Biochemist: The target is a DNA-binding protein from Enterobacterales, possibly a single domain of it: MSEVMMMIVSPGKWVSEEQLIALKGIKKGTLKKAREKSFLEGKEYKHVSFDGQPWDNSPCFYNLDEIDRWIERQASAKPRRQFA

The starting design is a 73-residue minibinder: SPAESRAALRRLERNHRAFMRFMSDVLRKQLEDAERQSPEAGRLALKSNRPLERMMRDARRYVERMRRAVAAQ

Here is the predicted structure of the unmutated complex.
């Protein structure tokens, strides 16, 4: 039965994309690339729609706990090359 | 058919209720967090939530139109 498309997502606090950007300073383009390359729908992010049939351009929400874990997994930044 | 239309409406209504519950929870938590910070943050959160509130209102109106359309069959 595919018609009861519950919000089956990771537990924790979910926030809007605008709220996530405001809270963490992550650019919208970075989030788009992360959705394409790193995130799993239902874990870090979820598109939602009122009819349970979201499209790629439907509003996107993010699991704050999973985003924090993703940030923690980032490698240490490499120094920029200095021009002498 | 009318029976298929009624079944599709029931699915839409179930999904709409789940959507509204999710959205309401998100908006409530965002406002609670902002008000905990300051009254100014609370006002900004209310303003930022207006696009989401419009989405919820538009969804409610759409479902009502579908209810009327199915009832008219």
């Amino acid at each position: 039965m595919s018609e009861v498309m519950m919000m089956i997502v990771s537990p924790g606090k979910w926030v809007s994309e605008e709220q996530l950007i405001a809270l963490k300073g992550i650019k919208k383009g970075t989030l788009k690339k992360a959705r394409e390359k790193s995130f799993l729908e239902g874990k870090e992010y979820k598109h939602v729609s009122f009819d349970g049939q979201p499209w790629d351009n439907s509003p996107c929400f993010y699991n704050l706990d999973e985003i924090d874990r993703w940030i923690e997994r980032q490698a240490s930044a490499k120094p920029r090359r200095q021009f002498a | 058919s009318p029976a298929e239309s009624r079944a599709a409406l029931r699915r839409l209504e179930r999904n709409h209720r789940a959507f509204m519950r999710f959205m309401s929870d998100v908006l409530r938590k965002q406002l609670e967090d902002a008000e905990r910070q300051s009254p100014e943050a609370g006002r900004l959160a209310l303003k930022s939530n207006r696009p989401l509130e419009r989405m919820m209102r538009d969804a409610r109106r759409y479902v009502e139109r579908m209810r009327r359309a199915v009832a008219a069959q």

How does it sit?

Structural biologist: The structures and binding effects here are all computed, and only experiments could confirm them. The binder's first helix makes most contacts, laying F19, F22, M23 and V26 across a hydrophobic patch that includes target W14, V48, F50 and F61. Its second helix touches target F50, P59 and F61. Each candidate is compared with the template, the best design so far.

Biochemist: What about L12E with R14H, in the first helix?

Structural biologist: L12 rests against target F50 and D51, while R14 forms a salt bridge with target E3 and touches V4. The predicted effect is strongly negative, with no reliable bound structure. Placing a carboxylate near D51 and giving up the arginine's charge could both contribute.

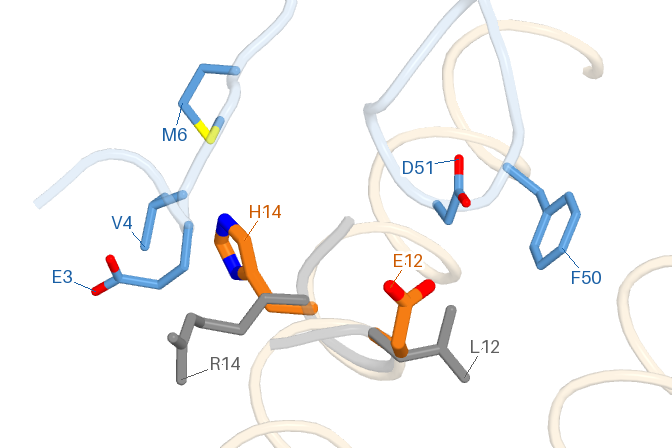
L12E and R14H overlaid on the template's pose near target E3, V4, F50 and D51, with old side chains gray, new ones orange and target residues blue. Here and below, any dashes link polar atoms that lie close in one sampled model; only those that persist from model to model count as bonds in the text.

Biochemist: And L52Y, in the second helix?

Structural biologist: L52 touches only target F61. Here the predicted effect is strongly positive. Tyrosine keeps that contact, reaches target S16 and E18, and hydrogen-bonds to E18, while binder Q30 gains a bond to the S16 backbone. A ring with a polar tip probably suits this border between hydrophobic and polar surface. This becomes the template.

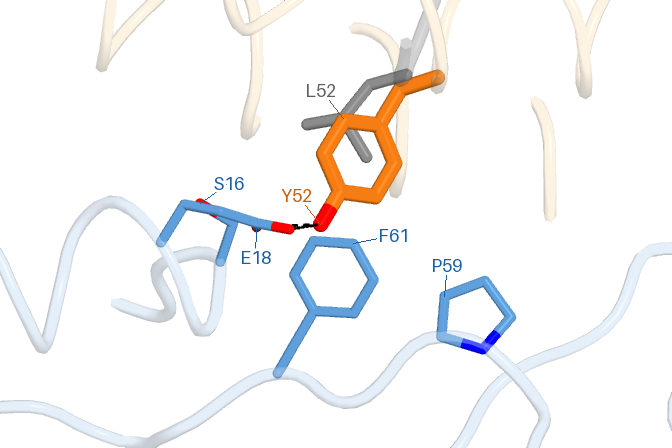
L52Y beside target S16, E18, P59 and F61.

Biochemist: What does A59P do?

Structural biologist: A59, in the second helix, lies against target F50. The substitution has a large negative predicted effect and leaves the binder's placement uncertain. Proline lacks the amide hydrogen that helical bonding needs, so it probably distorts this stretch.

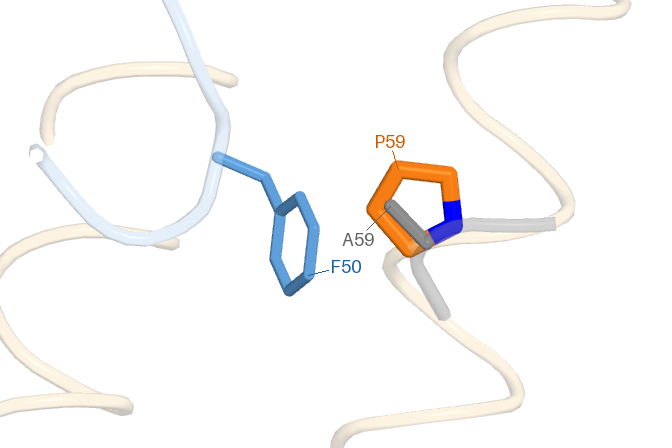
A59P beside target F50.

Biochemist: How about N15L with M23V?

Structural biologist: In the first helix, N15 hydrogen-bonds to the backbone of target D51 and touches G52, and M23 meets target F61. The prediction is strongly negative, with no dependable pose. Leucine may crowd the target loop, or the shorter valine may cover F61 poorly.

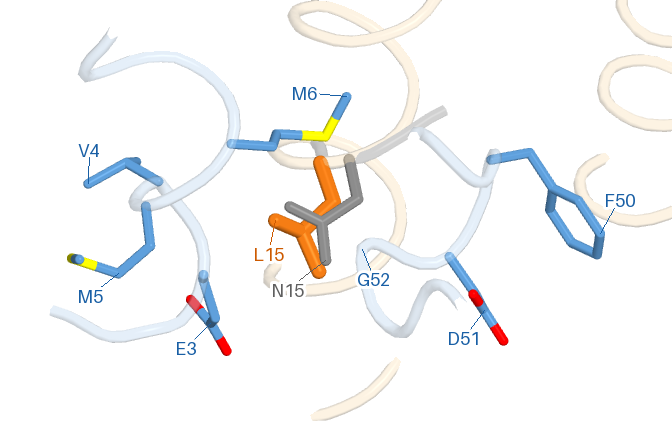
N15L near target M5, D51 and G52.

Biochemist: And N15S with G42V?

Structural biologist: N15 has that bond to target D51, while G42, in the second helix, makes no lasting contact. The predicted effect is neutral, so the template stays. Serine touches D51 without the bond, and binder Q30 loses its bonds to target S16. The asparagine's bond appears dispensable.

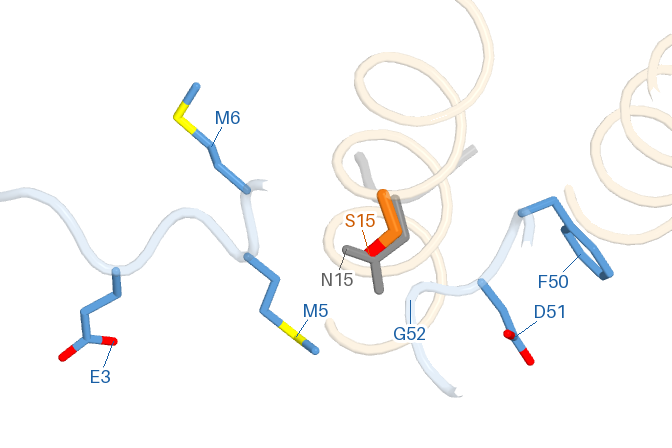
N15S near target M5, D51 and G52.

Biochemist: What happens with A18R?

Structural biologist: A18, in the first helix, touches target M7. Predicted binding is essentially unchanged, and alanine stays. Arginine finds no stable partner, perhaps because it turns toward solvent.

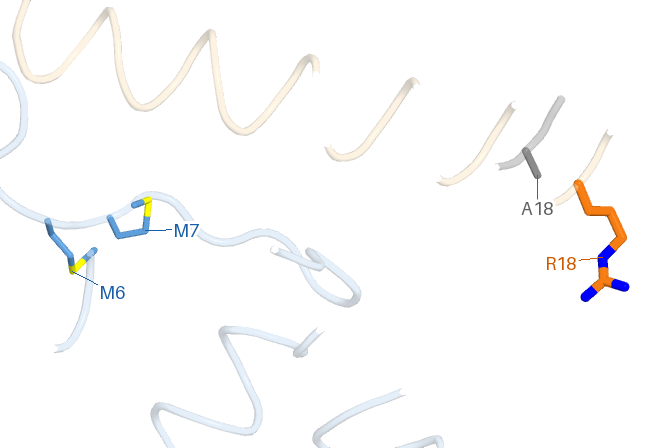
A18R beside target M6 and M7.

Biochemist: What of F22L with D33H, both in the first helix?

Structural biologist: F22 nestles among target W14, V48 and F61, and D33 forms a salt bridge with target K13. The predicted effect is sharply negative, and no clear binding arrangement emerges. Leucine may underfill the patch and histidine may forfeit the charge pairing, but their shares cannot be separated.

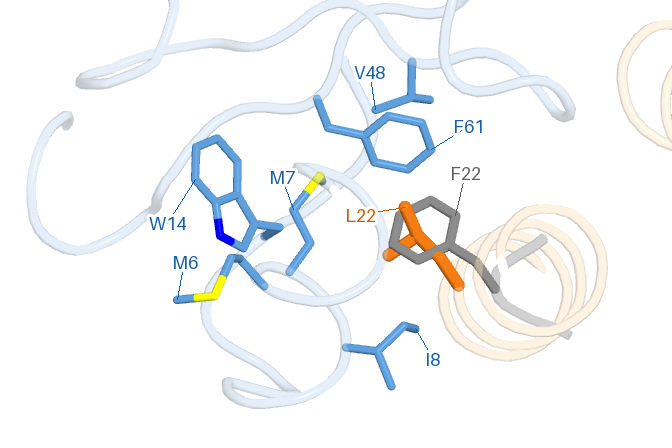
F22L among target M7, W14, V48 and F61.

Biochemist: Suppose N15A is paired with M55Y?

Structural biologist: N15 bonds to target D51, and M55, in the second helix, touches target P59. Together they have a positive predicted effect, and both are carried forward. Alanine still touches D51. Tyrosine keeps P59, leans on target F50 and hydrogen-bonds to its backbone. That plausibly helps, though neither substitution is seen alone.

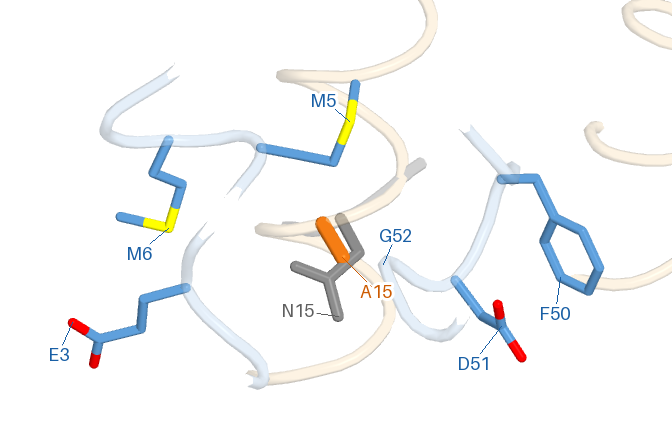
N15A near target F50, D51 and G52.

Biochemist: Then H16F with Y55E?

Structural biologist: H16, in the first helix, shares a backbone-to-backbone hydrogen bond with target F50, which Y55 also holds. The predicted effect is strongly negative, without a trustworthy pose. Glutamate would replace ring packing with a charge beside hydrophobic residues, and phenylalanine may also fit poorly.

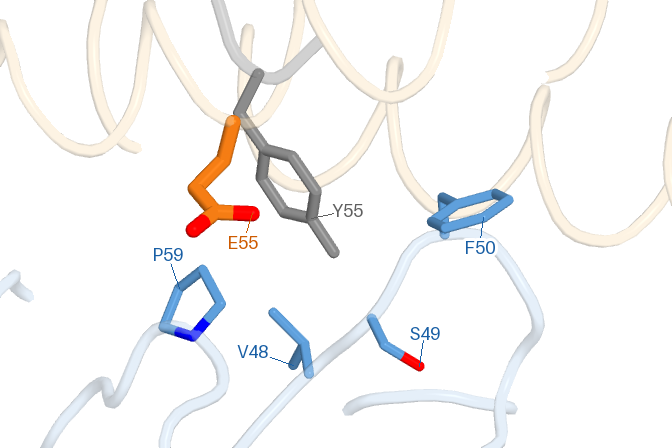
Y55E near target V48, S49, F50 and P59.

Biochemist: How does L12E fare alongside A18G?

Structural biologist: L12 contacts target F50 and D51, while A18 has no consistent contact in this template. A large negative effect is predicted, and the binder has no settled position. Both L12E candidates fare badly, suggesting repulsion from D51, but glycine could also loosen the helix.

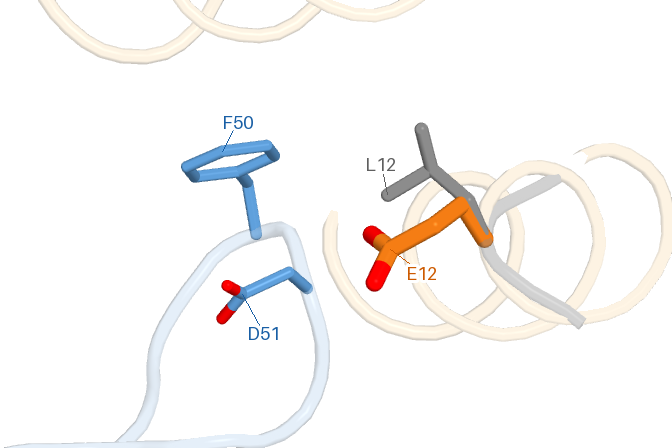
L12E overlaid on the template's pose beside target F50 and D51.

Biochemist: And F19L with D33I?

Structural biologist: F19 lies along target loop residues V48, S49 and F50, and D33 pairs with target K13. The prediction is strongly negative, with no reliable complex to inspect. Isoleucine cannot make the salt bridge, which may matter, though leucine's branched shape could also be responsible.

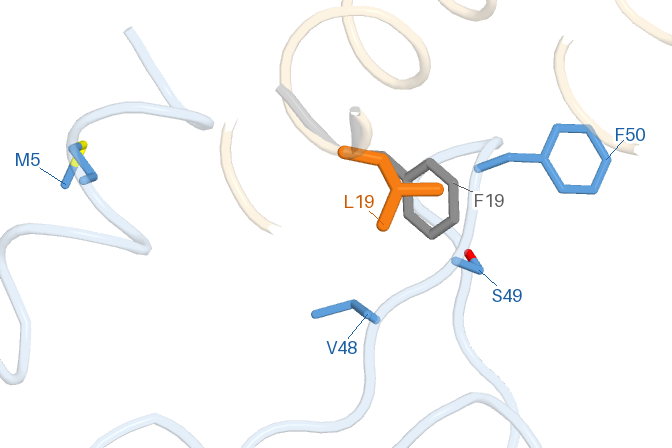
F19L beside target V48, S49 and F50.

Biochemist: What about V26Y alone?

Structural biologist: V26 sits against target strand residues W14, V15 and F61. The predicted effect is large and negative. Tyrosine keeps those contacts and hydrogen-bonds to the side chain and backbone of target S16. However, binder Q30 loses its own bonds to S16, and binder Y52 stops packing against target E18. The bulky ring seems to gain contacts at its neighbors' expense.

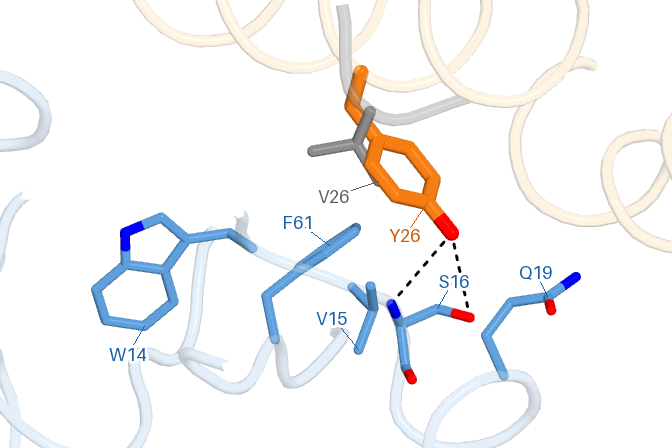
V26Y near target W14, V15, S16 and F61.

Biochemist: How about F19A with A45T?

Structural biologist: F19 covers target V48 through F50, while A45, in the second helix, has no regular partner. The predicted effect is positive, making this the template. Threonine hydrogen-bonds to target Q19, and alanine touches only F50. Binder F22 gains target M7, binder M23 gains target V48, and binder H16 now bonds to the F50 backbone through its side chain. Binder L12 and A15 lose target F50 and D51, respectively. The helix may settle differently around the smaller residue, but either substitution could supply the gain.

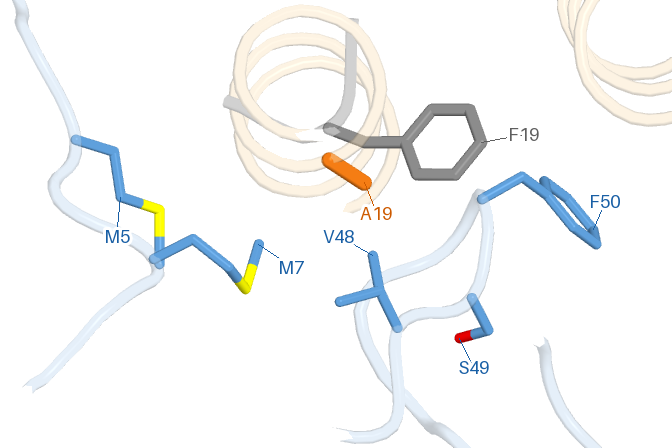
F19A near target M7, V48, S49 and F50.

Biochemist: What do H16Y and Q30R do together?

Structural biologist: H16 holds target F50, and Q30, further along the first helix, hydrogen-bonds to target S16 and touches Q19. Their predicted effect is strongly negative, leaving the docking unresolved. Both replacements are larger and may not reproduce the hydrogen-bond geometry.

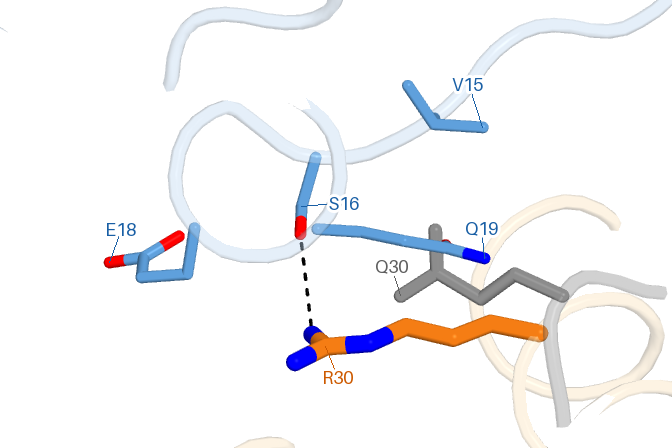
Q30R near target V15, S16, E18 and Q19.

Biochemist: And F22R?

Structural biologist: F22 now contacts target M7, W14, V48 and F61. This substitution is strongly negative in the prediction, with no convincing pose. It probably forces a charge into the hydrophobic patch that the ring fills.

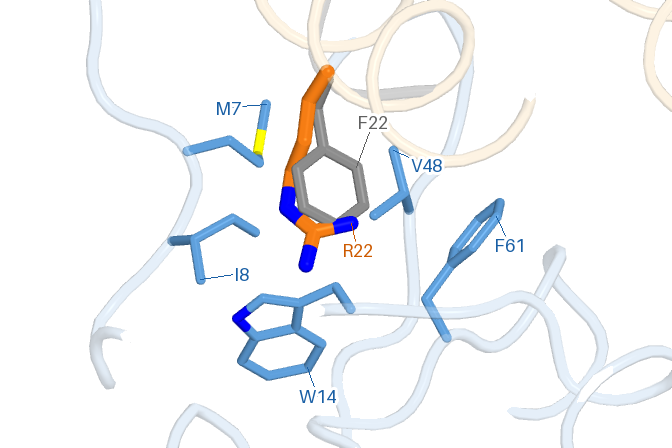
F22R overlaid on the template's pose among target M7, W14, V48 and F61.

Biochemist: What about Y52A?

Structural biologist: Y52 spans target S16, E18, P59 and F61. The predicted effect is negative. Alanine makes no persistent contact, presumably because it is too short, so tyrosine stays.

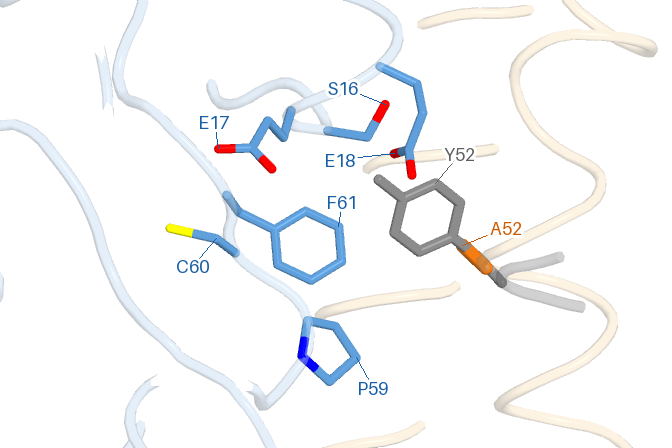
Y52A near target S16, E18, P59 and F61.

Biochemist: Which candidate ranks highest overall?

Structural biologist: The one carrying N15A, F19A, A45T, L52Y and M55Y, whose predicted binding is far better than the starting design's: SPAESRAALRRLERAHRAAMRFMSDVLRKQLEDAERQSPEAGRLTLKSNRPYERYMRDARRYVERMRRAVAAQ

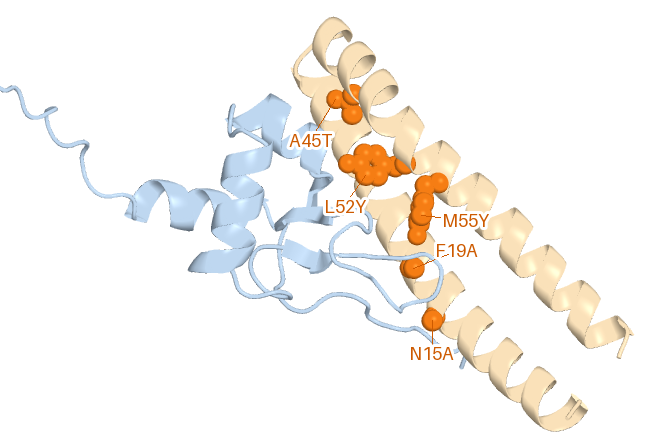
The final complex, with the target pale blue, the binder pale orange and side chains that differ from the start as orange spheres.

Biochemist: So what does this target want from a binder?

Structural biologist: The predictions favor a hydrophobic center, with binder F22, M23 and a compact V26 covering target W14, V48 and F61. They favor tyrosines at its edges, with binder Y52 reaching toward target S16 and E18, and binder Y55 joining H16 to pack against target F50 and bond to its backbone. Polar contacts complete the rim: binder Q30 with target S16, binder T45 with target Q19, and binder D33 with target K13. Small residues suffice at binder positions 15 and 19.

They disfavor arginine at binder position 22, a bulky ring at 26, alanine at 52 and proline at 59. Glutamate at 12 or 55 and replacements of H16, Q30 or D33 also look unfavorable, though that evidence comes only from paired substitutions.